Researcher: The target is a phage protein, with this sequence: MKNLEELKNRAIESGFKYAYGRFEEEVTPPHLIVTSPESDNFSADDKVFLKVNSLILELTTIKKDLEIENKIEENILYDVVWSKEETNIDDENVYNVSYFFEI

The starting nanobody, numbered sequentially along the chain, is: QVQLQESGGGLVQAGGSLRLSCAASGTSIRNSIAGWYRQAPGKERELVAGISFGGSTGYADSVKGRFTISRDNAKNTVYLQMNSLKPEDTAVYYCAVISFGSGRRGEFEKYWGQGTQVTVSS

Computed backbone of the complex, before any changes:
Amino acid sequence: MKNLEELKNRAIESGFKYAYGRFEEEVTPPHLIVTSPESDNFSADDKVFLKVNSLILELTTIKKDLEIENKIEENILYDVVWSKEETNIDDENVYNVSYFFEI
Amino acid sequence: QVQLQESGGGLVQAGGSLRLSCAASGTSIRNSIAGWYRQAPGKERELVAGISFGGSTGYADSVKGRFTISRDNAKNTVYLQMNSLKPEDTAVYYCAVISFGSGRRGEFEKYWGQGTQVTVSS
């Protein structure tokens, strides 16, 4: 995977609701949001500071769903090294899986 | 609850070396990005080195080839090795860690240390 456009295309071709940063409207789970911590925090001097982009692909579902996770891991993130963290977001009654990787 | 503690600053002669450490507590740095900033008197704070989740690094042009950022996730610590120091490197050095906040979708928390003084004499 070379860039954010390729990531977006893989997500859409896999049938996911997808946004960078946030959705413009309320979207019901399941959905994907991708974010980059560097865009707000390492942007001093208007230069690309790191040669890689650190990304977080955030899956939100109503409940834990291993089939959806496998689909992401096999169809979207198949050519990157990733780690994941999972949490219940109790005050929203959703389940969240965050994938951490670099491109 | 989250604290970053810098150490390793001090007075050094030009051409010398220092190693700064930034020990984190109250959060894991494993899935965080980190950086070192510096601020000289009367100047704005500037980013000098950054390190990604996977250990990829970037440097300001003024320090390339002289400074090396690294991380040890097992020790929950970020380092800055500073070699071939120059008087213009004199500044307060700050560690920053940017963590993805647990339980808050799409949000990052940025934490700062209190800074450590580096003084390079000519």

Modeller: All structures and outcomes here come from computation, not from an assay.

Researcher: Would one anticipate the R30K, I33R, S56R variant to bind less well than the starting design?

Modeller: Yes, weaker binding is anticipated. Originally, binder Arg30 forms a salt bridge with target Glu85, Ile33 rests against target Pro37, Glu38 and Phe42, and Ser56 hydrogen-bonds to target Glu102. The variant cannot be placed reliably, so crowding by the long arginines is only a guess.

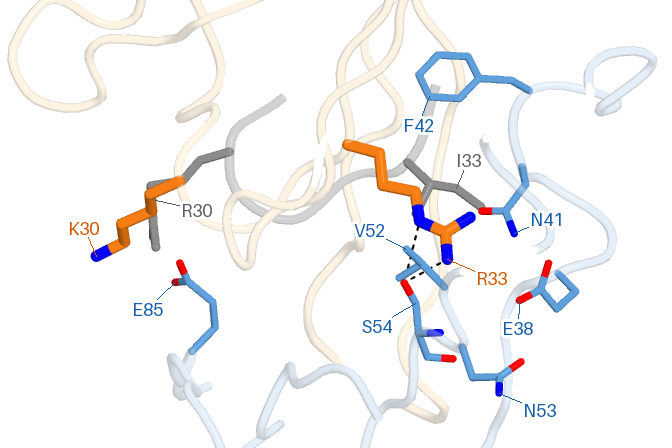
I33R and R30K near target Glu38, Phe42 and Glu85, with old side chains gray, new ones orange and target residues blue. In every panel, a dashed line is a polar contact in that particular model; the discussion ignores those that don't recur across predictions.

Researcher: Does the G35A, G103S variant bind more tightly?

Modeller: Yes, tighter binding is predicted, and it becomes the incumbent. In CDR1, Gly35 only grazes target Phe42, whereas alanine's methyl group settles against the ring. Position 103 makes no lasting contact either way, so the added packing is the likelier, though unproven, cause.

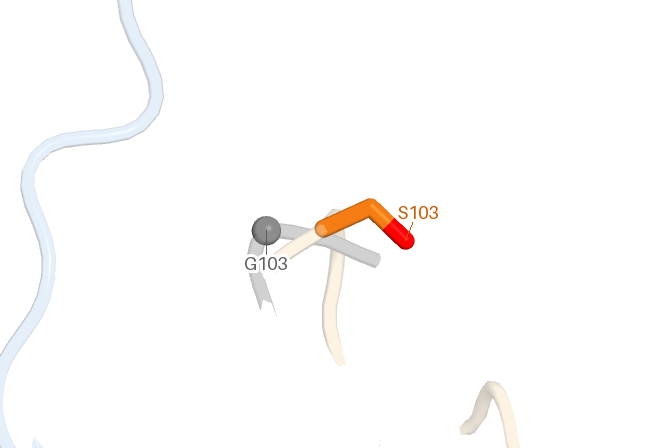
G103S, with no target residue close enough to draw.

Researcher: Does F53I, Y59D, R105N retain, exceed or fall short of the incumbent's binding?

Modeller: It falls far short in the prediction. CDR2's Phe53 lies against target Pro37, Ser54, Ile56 and Phe100, its backbone hydrogen-bonded to Glu102. Isoleucine keeps only Ser54 and Phe100, suggesting it underfills this largely hydrophobic patch. Asn105 also loses arginine's contact with target Ile33, while position 59 remains peripheral.

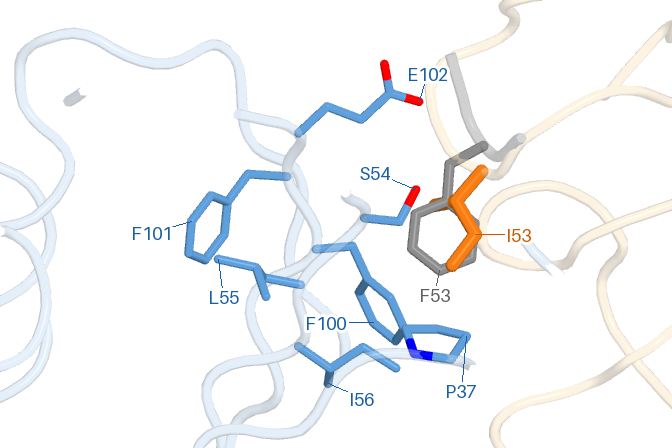
F53I beside target Pro37, Ser54, Ile56 and Phe100.

Researcher: I'm curious whether N31Y, F53L, G54V leaves the target bound more firmly.

Modeller: No, far less firmly, as modelled, and no dependable pose emerges. The replacements remove binder Asn31, which hydrogen-bonds to target Ser83 and Glu85, the Phe53 ring, and Gly54, whose backbone bonds to target Glu102. Bulk at 31 or 54 could disrupt these close polar contacts.

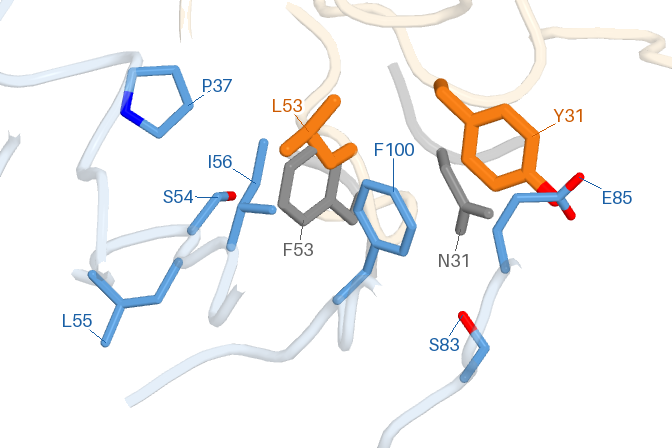
F53L and N31Y with target Ile56, Ser83, Glu85 and Phe100.

Researcher: Is the R30S, S102R variant worth pursuing?

Modeller: No, it is predicted to bind worse. Ser30 gives up arginine's faint contact with target Ser83. Arg102 reaches target Thr87 where serine had no steady partner, but binder Arg104 loses its salt bridge to target Glu92, perhaps the greater cost.

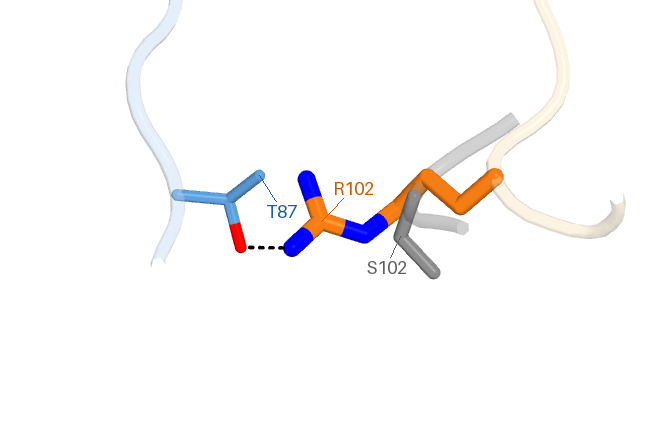
S102R beside target Thr87.

Researcher: Any binding benefit from R30K, S99K, S103V?

Modeller: Yes, a predicted benefit, and all three carry forward. Where Ser103 had no stable contact, valine nestles against target Thr35, Ile56 and Glu58, its backbone hydrogen-bonded to Glu58. Binder Ser102 now bonds to Glu58 too, although Phe53 loses its backbone bond. Both lysines only brush target Glu85, with Lys30 also near Ser83, so I suspect valine's branched, nonpolar side chain matters most, anchoring CDR3 on the target's strands.

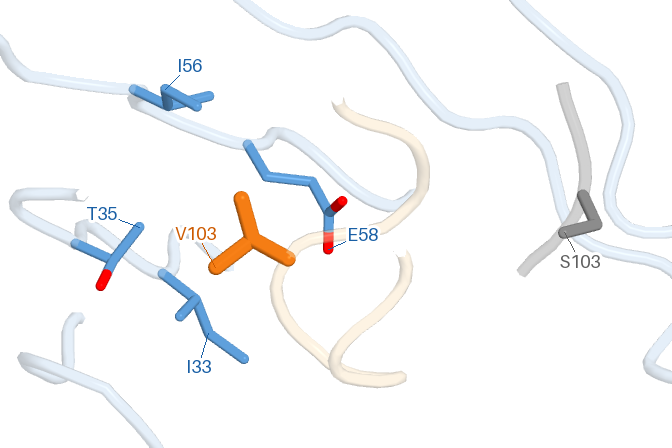
S103V near target Thr35, Ile56 and Glu58, with the old binder laid onto the new pose.

Researcher: Would one anticipate weaker binding from F100Y with V103S?

Modeller: Yes, much weaker binding is anticipated. Binder residue 100 leaves target Pro37 and hydrogen-bonds to Glu58 through its new tyrosine. Ser103 loses all of valine's contacts, and binder Ser102 and Arg104 release Glu58. Losing the valine anchor could explain this, so tyrosine cannot be judged separately.

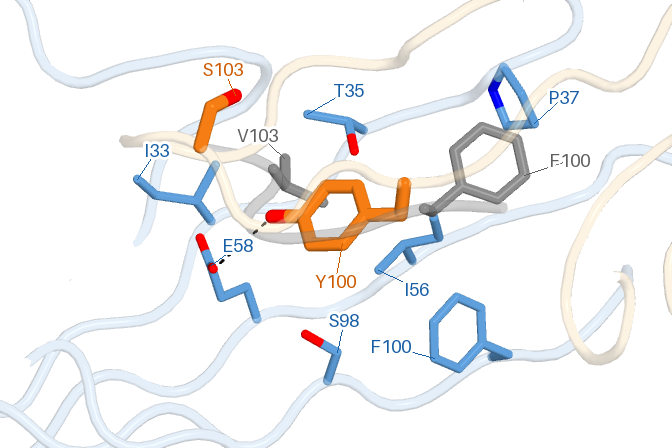
F100Y and V103S among target Thr35, Pro37, Ile56 and Glu58.

Researcher: Does N31G, S56D, R104P bind more tightly than the incumbent?

Modeller: No, predicted binding is far weaker, and the placement is uncertain. Glycine cannot make Asn31's side-chain hydrogen bonds, and Asp56 would put negative charge near target Glu102. Proline lacks both the charge Arg104 offers target Glu92 and a backbone NH for bonding to Glu58. Any of these could contribute.

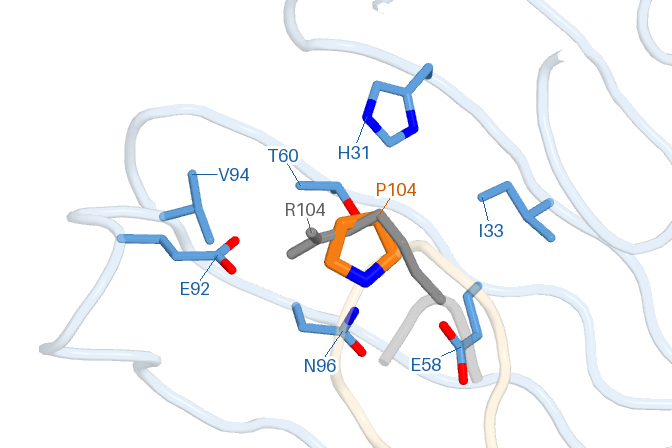
R104P near target Ile33, Glu58 and Glu92.

Researcher: Does F53Y with R105Y retain, exceed or fall short of the incumbent's binding?

Modeller: It is computed to fall short. Tyr53 hydrogen-bonds to the backbone of target Leu55 but loses contact with Pro37 and Ile56. Tyr105 offers target Glu92 a hydrogen bond in place of arginine's salt bridges to Asp91 and Glu92. The new bonds apparently fail to repay the lost packing and charge pairing.

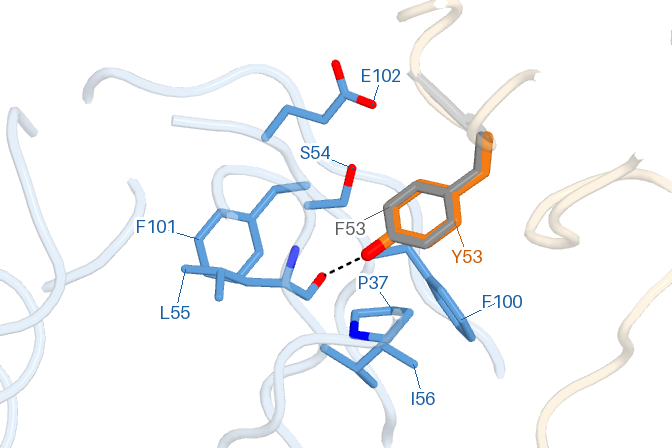
F53Y beside target Pro37, Leu55 and Ile56.

Researcher: Does V103G with R104K leave the target more firmly bound?

Modeller: No, the expected hold is far looser. Neither new residue engages the target steadily. Valine's packing and Arg104's contacts with target Ile33, Glu58 and Glu92 vanish, as does binder Arg105's salt bridge to Asp91. Keeping a positive charge at 104 seems insufficient, at least without valine beside it.

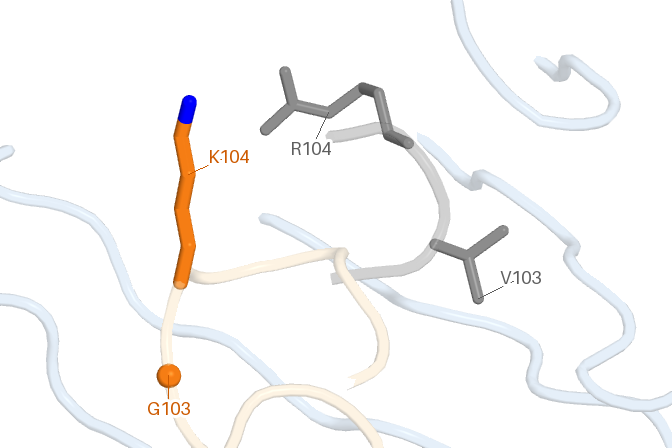
R104K and V103G, with the old binder laid onto the new pose and no target residue close enough to draw.

Researcher: Is S52D, R104Y, F108L worth pursuing for binding?

Modeller: No, it binds far worse in the model. Asp52 bonds to target Ser54 instead of serine's partner Glu102, possibly through charge repulsion. Tyr104 still touches target Ile33 but reduces the Glu92 salt bridge to a hydrogen bond. Leu108 loses phenylalanine's contact with target Phe42.

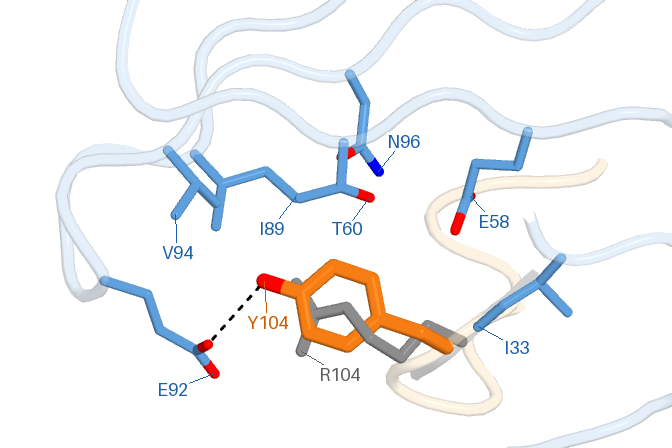
R104Y near target Ile33, Thr60 and Glu92.

Researcher: Any binding benefit from K30R with I51A?

Modeller: No predicted benefit and no harm, so the incumbent stays. Either basic residue at 30 only skims target Ser83 and Glu85, and neither side chain at 51 has a steady target partner.

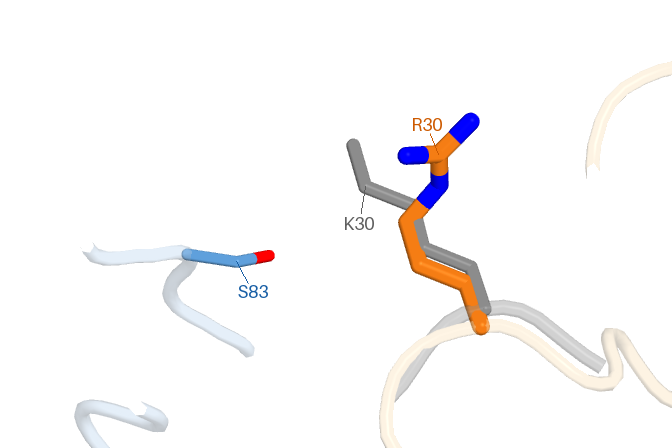
K30R beside target Ser83.

Researcher: Would one anticipate A34V, G50E, S102H to bind less well?

Modeller: Yes, weaker binding is anticipated. Position 34 stays out of contact, while Glu50, unlike glycine, hydrogen-bonds to the backbone of target Phe49 and Leu50. His102 exchanges serine's bond to target Glu58 for one to Asn96 and touches Ile89, which binder Arg105 leaves. The added contacts may come at the expense of CDR3's fit.

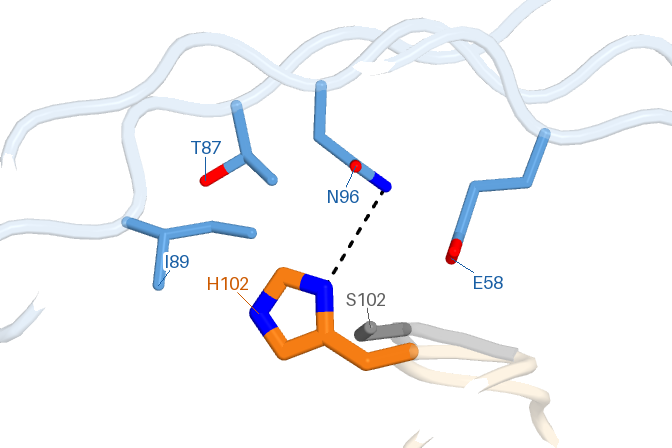
S102H among target Glu58, Ile89 and Asn96.

Researcher: Does the K30R, R104Y, F108M variant bind more tightly?

Modeller: No, modelled binding is weaker. Arg30 remains marginal, and Met108 meets target Asn41 instead of Phe42. Tyr104 lies against target His31 and Ile33 but again only hydrogen-bonds to Glu92. Both Tyr104 variants also replace Phe108, so the missing charge is a suspect without being isolated.

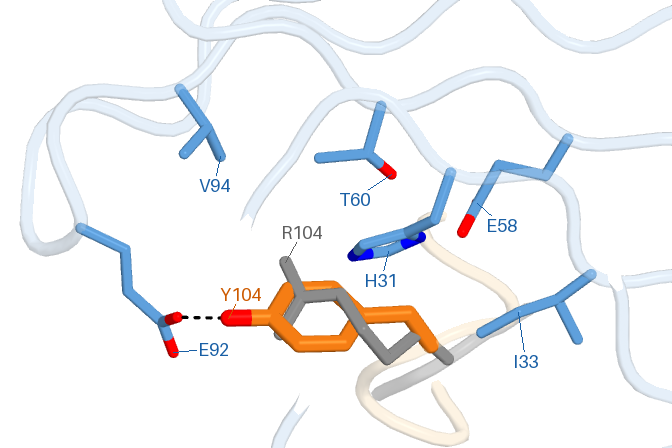
R104Y near target His31, Ile33 and Glu92.

Researcher: Does R104W with R105Y retain, exceed or fall short of the incumbent's binding?

Modeller: The prediction falls far short. Trp104 contacts target Phe23 and Ile33, and Tyr105 contacts Ile89 and Glu92, but the arginines' salt bridges to Asp91 and Glu92 are gone. Aromatic bulk seems a poor substitute for positive charge at this acidic loop.

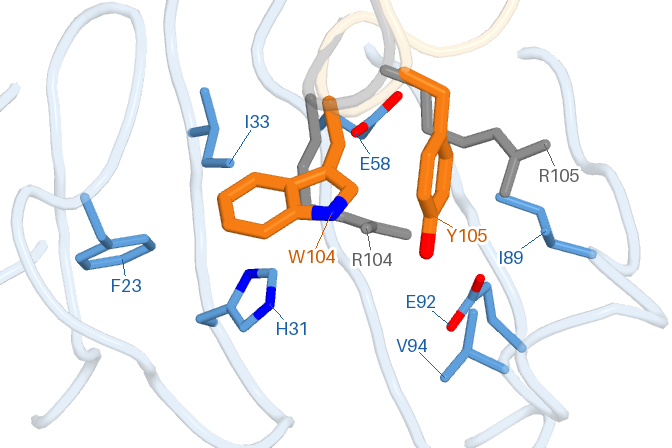
R104W and R105Y near target Phe23, Ile33, Asp91's neighbour Glu92, and Ile89.

Researcher: I'm curious whether S56G with R104D holds the target more firmly.

Modeller: No, far less firmly by prediction. Gly56 loses serine's hydrogen bond to target Glu102. Asp104 keeps none of arginine's contacts, plausibly repelled by target Glu58 and Glu92, and neighbouring binder Val103 slips off Thr35.

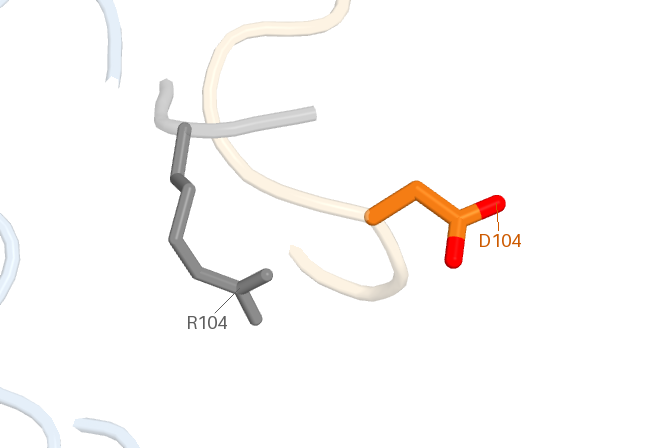
R104D, with the old binder laid onto the new pose and no target residue close enough to draw.

Researcher: Is F53M with F108S worth pursuing?

Modeller: No, it is expected to bind worse. Met53 keeps target Pro37 and Phe100 but loses Ser54, Leu55, Ile56 and Phe101, suggesting that a flexible chain covers this patch less well than a flat ring. Ser108 also abandons target Phe42.

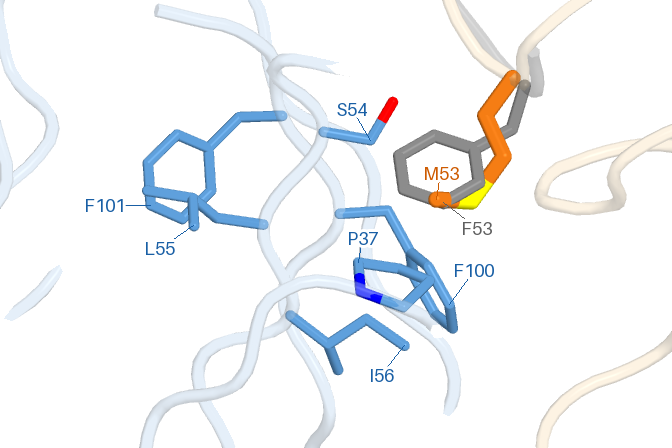
F53M with target Pro37, Ser54, Ile56 and Phe100.

Researcher: Any binding benefit from Y59E with F100Y?

Modeller: Yes, a predicted benefit, making this the incumbent. Binder Tyr100 keeps phenylalanine's contacts with target Pro37 and Ile56, leaves target Phe100, reaches Thr35, and hydrogen-bonds to Asp40 and Asn41. Glu59 comes only just within reach of target Phe49, so tyrosine is the likelier contributor. F100Y fared badly alongside V103S, which suggests it needs Val103 to position the loop.

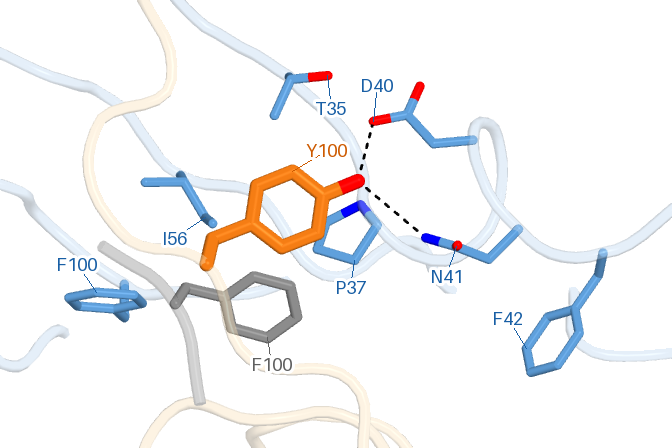
F100Y among target Thr35, Pro37, Asp40 and Asn41.

Researcher: Which design is best overall?

Modeller: This last one, predicted to bind far better than the start, with a confidently modelled interface. It carries R30K, G35A, Y59E, S99K, F100Y and G103V, the valine arriving by way of serine.

Its sequence is: QVQLQESGGGLVQAGGSLRLSCAASGTSIKNSIAAWYRQAPGKERELVAGISFGGSTGEADSVKGRFTISRDNAKNTVYLQMNSLKPEDTAVYYCAVIKYGSVRRGEFEKYWGQGTQVTVSS

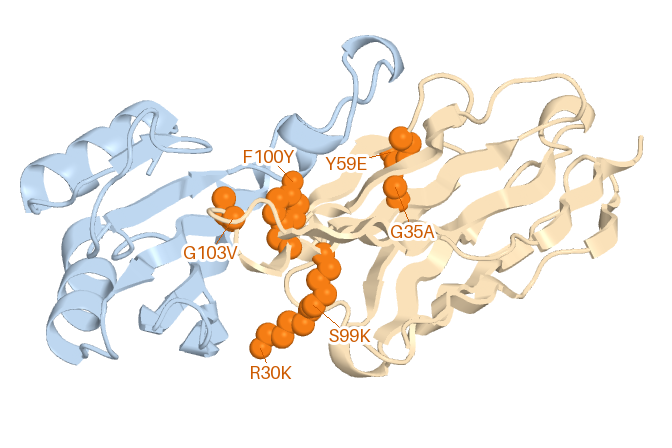
The whole final complex, with the target pale blue, the binder pale orange and side chains that differ from the start as orange spheres.

Researcher: What does this target want from a binder?

Modeller: The predictions favor nonpolar packing flanked by partners for the target's acidic residues, though the combined replacements make individual roles inferences. In CDR3, that means Val103 against target Thr35 and Ile56, Ser102 bonded to Glu58, and arginines at 104 and 105 facing the Asp91–Glu92 loop. With that arrangement intact, Tyr100 can reach target Asp40 and Asn41.

In CDR2, they favor Phe53 on the patch around target Pro37, Ile56 and Phe100, with small, uncharged Ser52, Gly54 and Ser56 bonding to Glu102. In CDR1, Asn31 pairs with target Ser83 and Glu85, while Ile33 and Ala35 cover Phe42. Binder position 30 accepts lysine or arginine, and 51 tolerates alanine.

They disfavor variants that shrink Val103, replace Phe53 or either CDR3 arginine, or put acidic side chains at binder positions 52, 56 or 104, close to the target's glutamates.